The target is a protein from Actinomycetota that contains a methylated-DNA-[protein]-cysteine S-methyltransferase DNA binding domain, and the sequence used may be just one domain of it. Its site combines helical and loop surfaces, with charged side chains set among hydrophobic ones. The binder is a nanobody (VHH). All structures and binding effects described here are predicted by computation, not measured.

Target sequence: MKRAPTSSVGLAVRAGRRTGPTPYARAVLDVVDRIPPGRVLTYGDVAELMGRGSPRTVGAVLSEHGREVPWQRVVQASGRPAEPYLREALVLLVEEGCPVQGERVDLAAARWDGQDSTGGR

Starting nanobody: EVQLVESGGGLVQPGGSLRLSCAASGFTTVARPMAWFRQAPGKEREGVSGIFTSIDRTYYADSVKGRFTISSDNAKNTVYLQMNSLRPEDTAVYYCAREKYGFGDDLDEYYYDYWGKGTLVTVSS

The two are predicted to dock like this:
């Protein structure tokens, strides 16, 4: 995810409000928004849960739209948050009670099973 | 519950100084990006300065750079805005806010989920 360009300058922006995500991007954001605090998915898990896309395309969505959802709850297959926002993600994950060792989430302990009934907490 | 309470506003002459405080409860200010916004009469709310204490990041709108300093006191769970060399155009209601999921580098109010009630700063000769 990029730092300063979260301003709308680089987008076809400015029909009076922020440009909305594409249908694919909205689907990614909806999955990520369902991940409970203290739980994570990998980028591949998100694509698998949606039944389409790839880790790369999920990552592209979060790079552009991640500030709208708990983006920190999506990590690499190793459990490591992606650069360039690794430090930021770790701070947020630890605050949420996610089990972190070093720079990695303990996926065995924290991986979300995709069940919405726990998301009400 | 999350609460943000601003204080320290008042009437000051041009060239003067004020320090605003934002006392937070319900979360630790160290763990989330925090920011000051302001809204002048008849204008849209605009970002002033932000801080993400855990990663030692501060940032400022160009209009206040060099005059305003954002800081935090972790023991008091409080964020401050030191405003020096105040100008009439700094007159506004100043709001403290928390960024929900942000990276601590953006002052777009859309991304902030909790706001204080604001404190009025008037800079008048």
């Amino acid at each position: 995810m990029k730092r300063a360009p979260t301003s709308s300058v680089g987008l076809a922006v400015r029909a009076g409000r922020r440009t909305g995500p594409t249908p694919y991007a909205r689907a990614v954001l909806d999955v990520v928004d369902r991940i409970p605090p203290g739980r994570v998915l990998t980028y591949g898990d998100v694509a698998e849960l949606m039944g389409r896309g790839s880790p790369r395309t999920v990552g592209a969505v979060l790079s552009e739209h991640g500030r709208e959802v708990p983006w920190q709850r999506v990590v690499q297959a190793s459990g490591r948050p992606a650069e360039p926002y690794l430090r930021e993600a770790l701070v947020l994950l630890v605050e949420e009670g996610c089990p972190v060792q070093g720079e990695r989430v303990d996926l065995a302990a924290a991986r979300w099973d995709g069940q919405d009934s726990t998301g009400g907490r | 519950e999350v609460q943000l309470v601003e204080s320290g506003g008042g009437l000051v002459q041009p060239g003067g100084s004020l320090r605003l405080s934002c006392a937070a409860s319900g979360f630790t200010t160290v763990a989330r990006p925090m920011a000051w916004f302001r809204q002048a009469p008849g204008k849209e709310r605009e970002g002033v300065s932000g801080i993400f204490t855990s990663i030692d990041r501060t940032y400022y709108a160009d209009s206040v750079k060099g005059r305003f300093t954002i800081s935090s006191d972790n023991a008091k769970n409080t964020v401050y805005l030191q405003m020096n060399s105040l100008r009439p155009e700094d007159t506004a209601v100043y709001y403290c806010a928390r960024e929900k999921y942000g990276f601590g580098d953006d002052l777009d109010e859309y991304y902030y989920d909790y706001w204080g009630k604001g404190t009025l700063v008037t800079v008048s000769s």

Numbering runs sequentially along each chain and follows no antibody scheme. On the target, the site centers on loop residues R67 to P70 and Y85, and helical residues W71, R87, E88, V91, L92 and E95. Mutations are always in the nanobody, and the residues they are said to touch belong to the target. Each trial is built on, and compared with, the best design so far, called the incumbent.

Trial 1 combines A to L at position 31 in CDR1 with Y to F at position 101 in CDR3. A31 rests against E95, while Y101 lies on V69 and P70 and makes a backbone hydrogen bond to W71. The pair is predicted to weaken binding. No reliable pose emerges, so the added bulk and the lost hydroxyl cannot be judged separately.

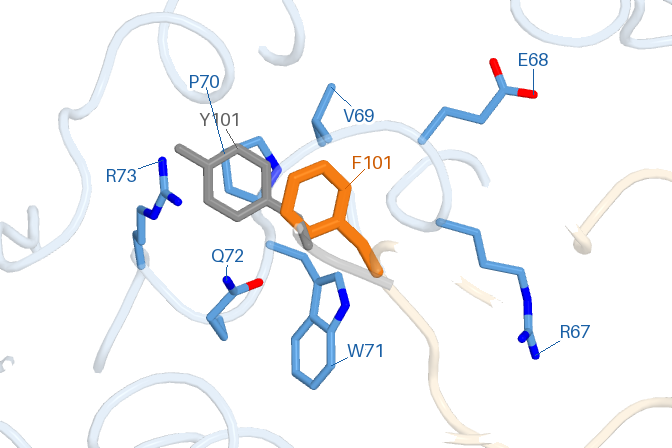
Y to F at position 101 near target V69, P70 and W71, with the old side chain gray, the new one orange and target residues blue. Only one of the repeated predictions is pictured each time, with dashes for its possible hydrogen bonds; some don't hold up in repeat predictions, and the text doesn't count them.

In trial 2 the mutation is S to P at position 54, a CDR2 residue that leans on V91. It is predicted to be tolerated, with no real gain, and the incumbent stays. The pose shifts, but proline still meets V91, suggesting that this hydrophobic contact has no need of the serine hydroxyl.

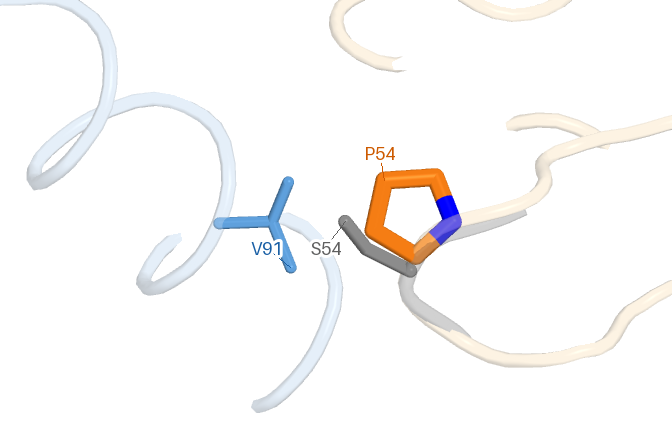
S to P at position 54, beside target V91.

Trial 3 makes S to K at position 54, D to A at position 105 and Y to S at position 111. S54 touches V91. In CDR3, D105 forms a salt bridge with R67, and Y111 lies against R67 and hydrogen-bonds to R18. The variant is a poorer predicted binder, and its placement is uncertain. Stripping two partners from R67 could be responsible, as could a long charged side chain beside V91.

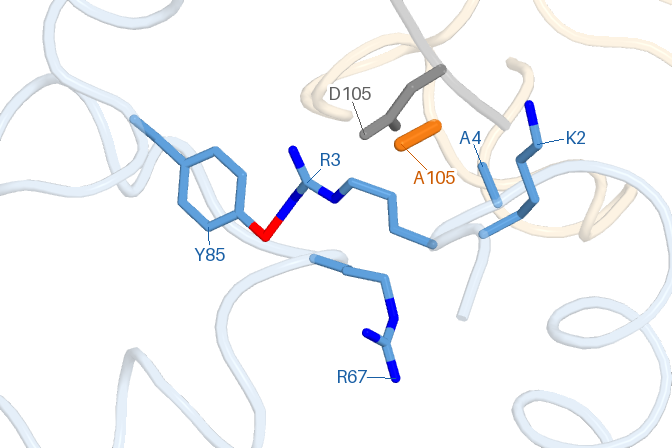
D to A at position 105, with target R67 and Y85.

Trial 4 pairs I to H at position 55 in CDR2 with D to W at position 106 in CDR3. I55 sits against R87 and E88, with a backbone hydrogen bond to R87, and D106 is another salt-bridge partner of R67. Together they are predicted to be severely damaging. The model finds no dependable pose. Each mutation introduces a ring and one removes a charge pairing, so either may contribute.

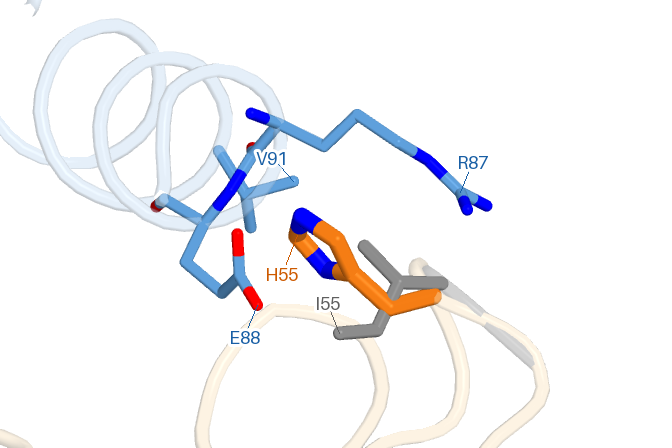
I to H at position 55 near target R87, E88 and V91, with the variant laid onto the earlier design's pose.

Trial 5 changes G to P at position 102 and Y to L at position 111, both in CDR3. G102 only grazes R67, W71 and L92, whereas Y111 engages R18 and R67. The combination is computed to be unfavorable and cannot be placed with confidence. Proline may restrict a loop that needs glycine's freedom, and leucine cannot make the tyrosine's side-chain hydrogen bond.

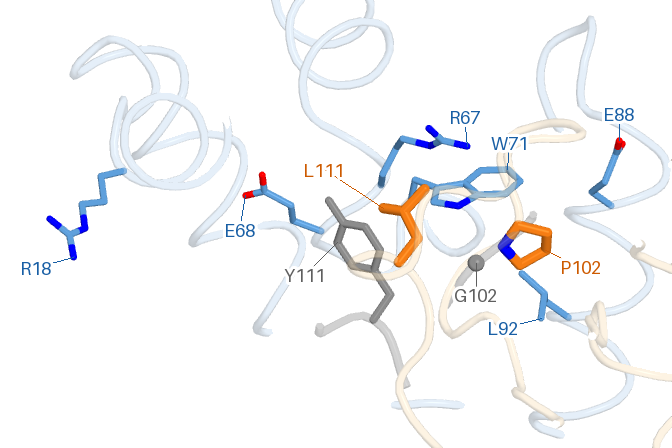
G to P at position 102 and Y to L at position 111, with target R18, R67, W71 and L92.

Trial 6 tests I to W at position 55 alone, replacing the isoleucine that lies on R87 and E88. This is predicted to destabilize the complex greatly. No convincing pose remains, and the likeliest reading is that an indole is too large for the space beside this helix.

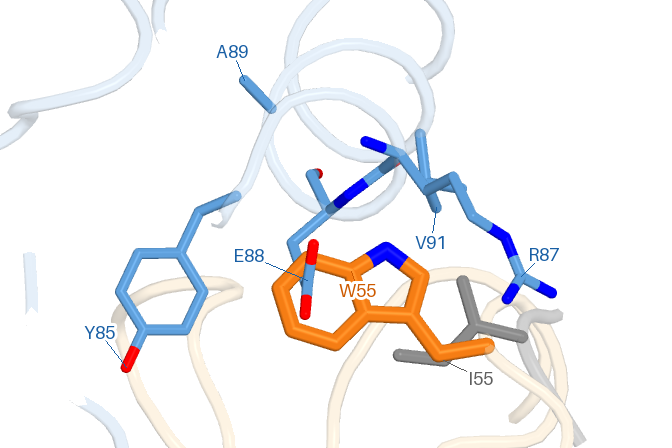
I to W at position 55 near target R87, E88 and V91, with the variant superposed on the earlier design's pose.

Trial 7 brings together A to Y at position 31, I to N at position 55 and Y to A at position 101. The original residues contact E95, the R87 and E88 pair, and the stretch from V69 to W71, respectively. Predicted binding weakens sharply, and the pose is unresolved. With all three CDRs altered, the loss cannot be assigned, although removing nonpolar surface at 55 and 101 is a plausible cause.

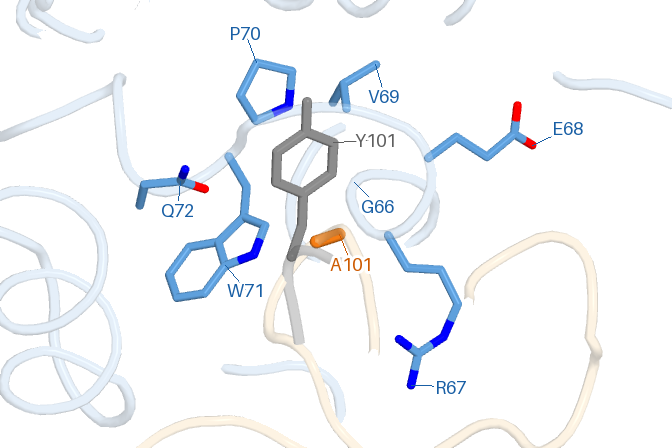
Y to A at position 101, with target V69, P70 and W71.

Trial 8 consists of R to K at position 32 in CDR1 and F to Y at position 103 in CDR3. R32 forms a salt bridge with E95, and F103 nestles against R67, W71 and Y85. These mutations are predicted to be damaging, leaving no trustworthy pose. Both are chemically conservative, so the cause may be subtle, such as lysine's shorter reach or a hydroxyl in a snug space.

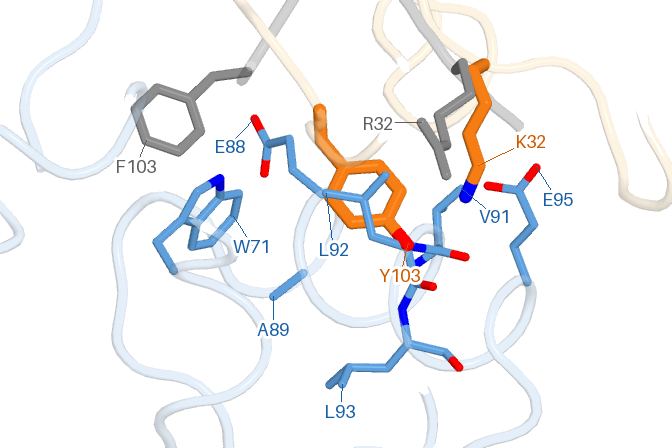
F to Y at position 103 and R to K at position 32 near target W71, L92 and E95, with the variant laid onto the earlier design's pose.

Trial 9 is D to Q at position 105, where the aspartate pairs with R67. Predicted binding is essentially unchanged, and the incumbent is retained. Glutamine gives up the salt bridge and hydrogen-bonds to Y85 instead. One polar contact apparently compensates for the other, so a negative charge here seems dispensable.

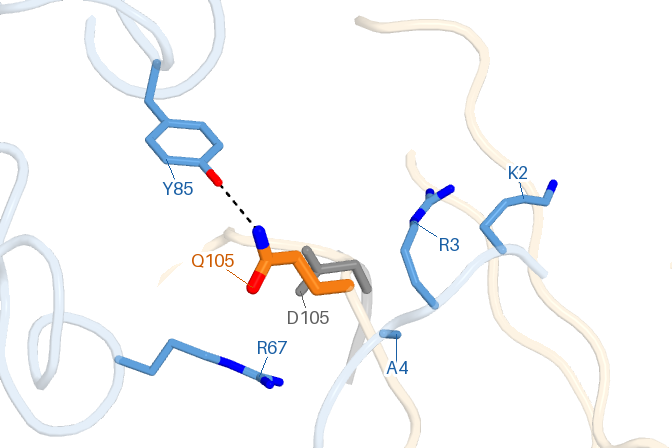
D to Q at position 105, with target R67 and Y85.

In trial 10, Y to F at position 110 alters a CDR3 residue resting on E68. The mutation is computed to be neutral and is not carried forward. In a shifted pose, phenylalanine keeps E68 and also reaches R18, which implies that the hydroxyl contributes little.

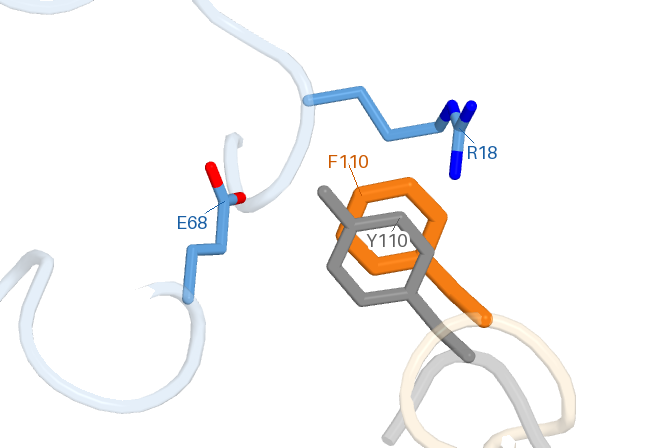
Y to F at position 110, with target R18 and E68.

Trial 11 introduces A to V at position 31, where alanine touches only E95. It is predicted to strengthen binding, and the variant becomes the incumbent. The pose adjusts so that V31 meets V91, L92 and E95, and the backbones of both V31 and its neighbor V30 hydrogen-bond to E95. Nanobody F52 gains L92 and I55 gains V91, while S54 loses V91. A small branched side chain probably fills the hydrophobic patch better than a methyl group. Leucine and tyrosine appeared here only alongside other mutations, so a size limit is possible but unproven.

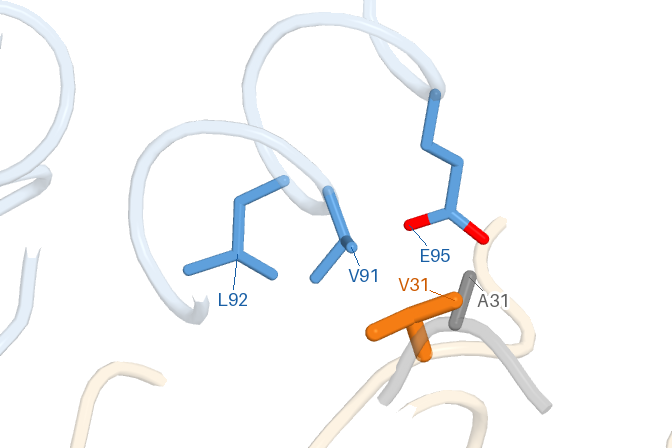
A to V at position 31, with target V91, L92 and E95.

Trial 12 couples I to V at position 55 with F to P at position 103. In the incumbent, I55 lies on E88 and V91, and F103 on G66, R67, W71 and Y85. The pair is predicted to be advantageous, and both mutations are kept. V55 settles on R87 and E88 with a backbone hydrogen bond to R87, while P103 retains R67 and Y85. As the nanobody moves, S54 regains V91 and V31 loses L92. Smaller side chains may allow closer seating, and proline may stiffen CDR3, but neither mutation can be credited alone.

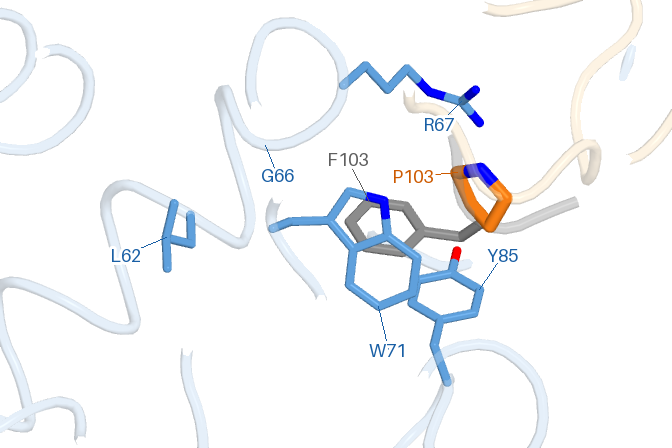
F to P at position 103, with target G66, R67, W71 and Y85.

Trial 13 makes V to T at position 55 and D to S at position 105. V55 contacts R87 and E88, while D105 now pairs with R67 and both touches and hydrogen-bonds to Y85. The result is a poorer predicted binder. In the altered pose, T55 keeps valine's contacts and adds a hydrogen bond to E88, nanobody R57 reaches P84 and Y85, and P103 reaches W71. S105, however, merely touches Y85. Unlike glutamine, serine makes neither polar contact, which may outweigh the gains, though burying the threonine hydroxyl could also carry a cost.

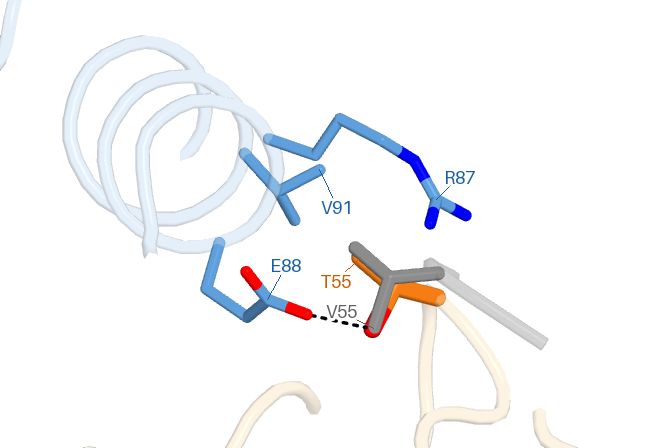
V to T at position 55, with target R87, E88 and V91.

Trial 14 examines G to T at position 102, where glycine just brushes R67 and W71. This single mutation is computed to be highly unfavorable, and no credible pose is found. Such faint contacts do not explain the loss. The loop may need a backbone shape that favors glycine, or lack room for a side chain, and either would fit the earlier proline variant.

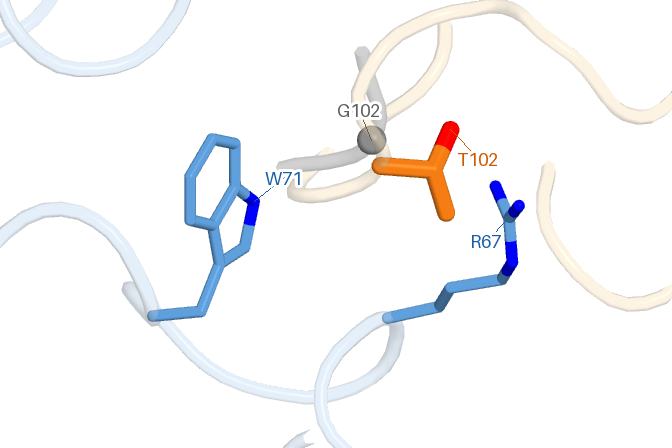
G to T at position 102, with target R67 and W71.

Trial 15 is V to P at position 55, replacing the valine that lies on R87 and E88 and bonds to R87 through its backbone. It is predicted to weaken binding drastically. Proline holds no lasting contact and the pose moves, so that nanobody S54 leaves V91, and V30 and V31 lose their hydrogen bonds to E95. Proline was tolerated at 54, but here its ring probably distorts a stretch of backbone that helps position the nanobody on the helix.

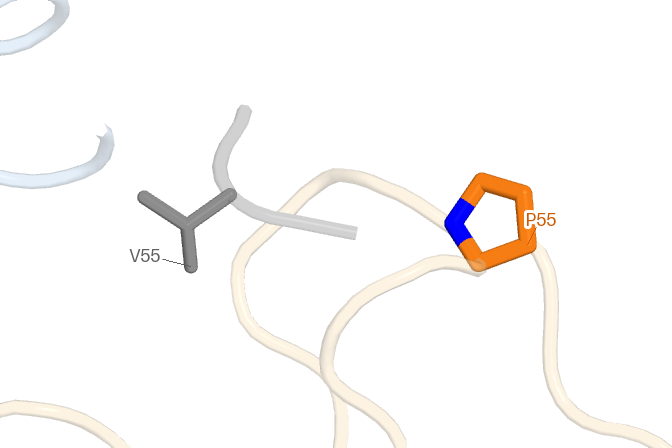
V to P at position 55, with the old binder laid onto the new pose and no target residue close enough to draw.

In trial 16, V to S at position 30 changes a CDR1 residue whose backbone hydrogen-bonds to E95. The mutation is predicted to stabilize the complex and is adopted. S30 itself has no persistent contact, and nanobody T29 and the V31 backbone also give up their interactions with E95. In the new pose, however, R32 recovers its salt bridge with E95, and P103 reaches W71 and E88. The benefit therefore seems indirect, arising from how the loops are seated.

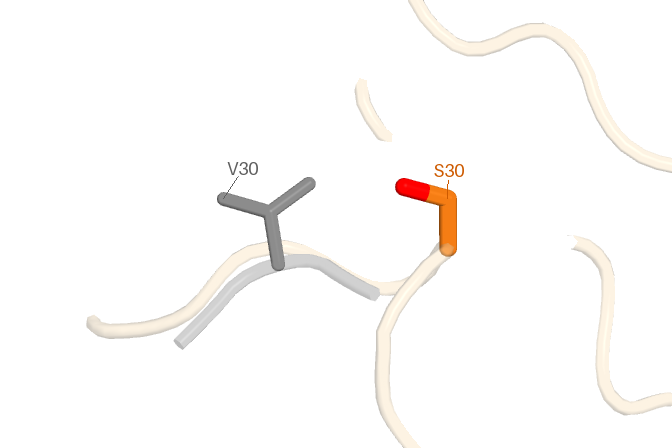
V to S at position 30, with the old binder superposed on the new pose and no target residue near enough to show.

Trial 17 joins V to L at position 55 with Y to N at position 110. V55 sits on R87 and E88, and Y110 on E68. This variant is computed to be unfavorable. L55 extends to V91 but lacks the backbone hydrogen bond to R87, S54 loses V91 as the pose shifts, and N110 makes no stable contact. Leucine may seat CDR2 less well, although the missing aromatic ring could also matter.

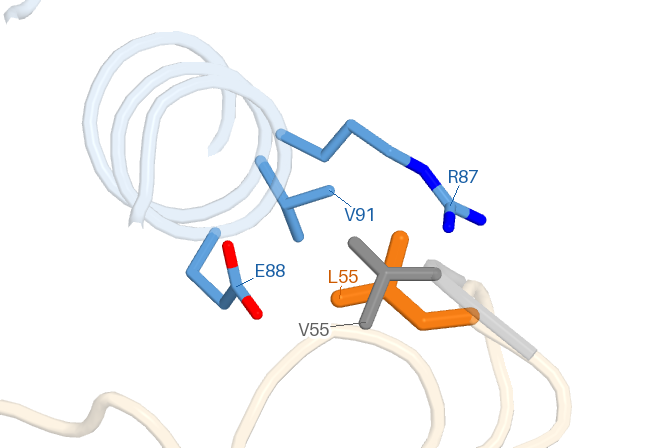
V to L at position 55, with target R87, E88 and V91.

Trial 18 comprises S to A at position 54, D to Y at position 108 in CDR3, and Y to N at position 110. S54 touches V91, D108 has no consistent partner, and Y110 rests on E68. The variant is a better predicted binder and replaces the incumbent. A54 keeps V91, Y108 and N110 only skim E68, and Y111 gains E68 in a shifted pose. Alanine may suit the nonpolar V91, and removing an aspartate near E68 may ease repulsion, but the contributions are not separable. Because N110 also appears here, suspicion for the preceding loss falls more on leucine at 55.

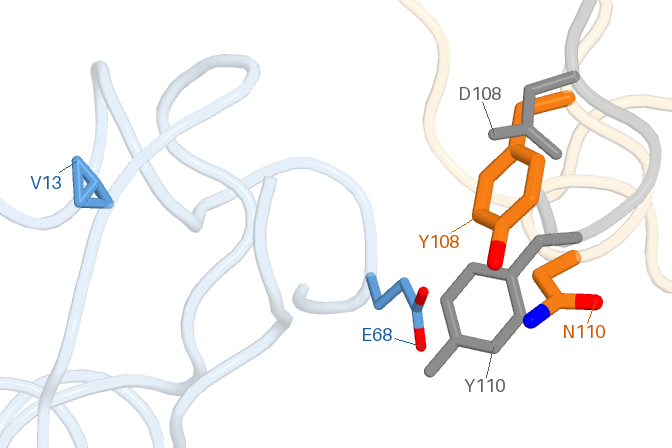
Y to N at position 110 and D to Y at position 108, with target V13 and E68.

The design from trial 18 is the best overall. It is a far better predicted binder than the starting nanobody, and its interface is modelled with confidence. It carries S30, V31, A54, V55, P103, Y108 and N110.

Final nanobody: EVQLVESGGGLVQPGGSLRLSCAASGFTTSVRPMAWFRQAPGKEREGVSGIFTAVDRTYYADSVKGRFTISSDNAKNTVYLQMNSLRPEDTAVYYCAREKYGPGDDLYENYYDYWGKGTLVTVSS

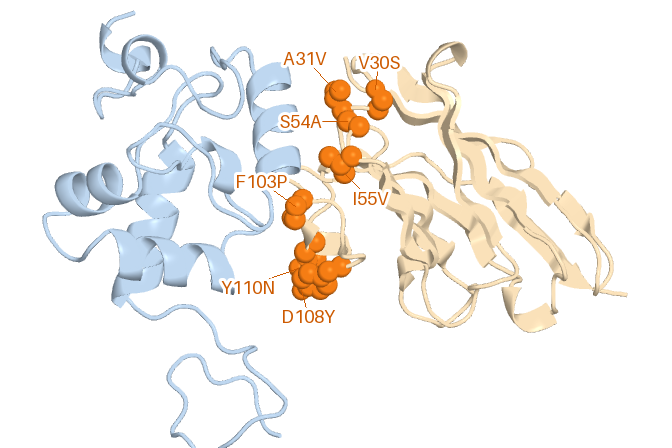
The whole final complex, with the target pale blue, the binder pale orange and side chains that differ from the start as orange spheres.

Along the target helix from R87 to E95, the predictions favor compact nonpolar side chains flanked by arginines. On the nanobody, this means valine at 31 against V91 and E95, a small residue at 54 against V91, and valine at 55 against R87 and E88. F52 covers E88 and V91, while R32 and R57 form salt bridges with E95 and E88. Serine is preferred to valine at 30, despite making no lasting contact.

Around the target's R67 to W71 segment and Y85, the favored CDR3 keeps tyrosine at 101 and 111, glycine at 102 and proline at 103. Position 105 appears to need a polar side chain able to bond with R67 or Y85, and position 110 is comparatively permissive. Support for the residues at 32, 101, 103 and 111, and for the new ones at 54, 55, 108 and 110, comes from their contacts or from combined mutations, while 52 and 57 were never varied. The predictions argue most clearly against tryptophan or proline at 55 and threonine at 102, and they favor a well-seated nanobody over one that simply adds contacts.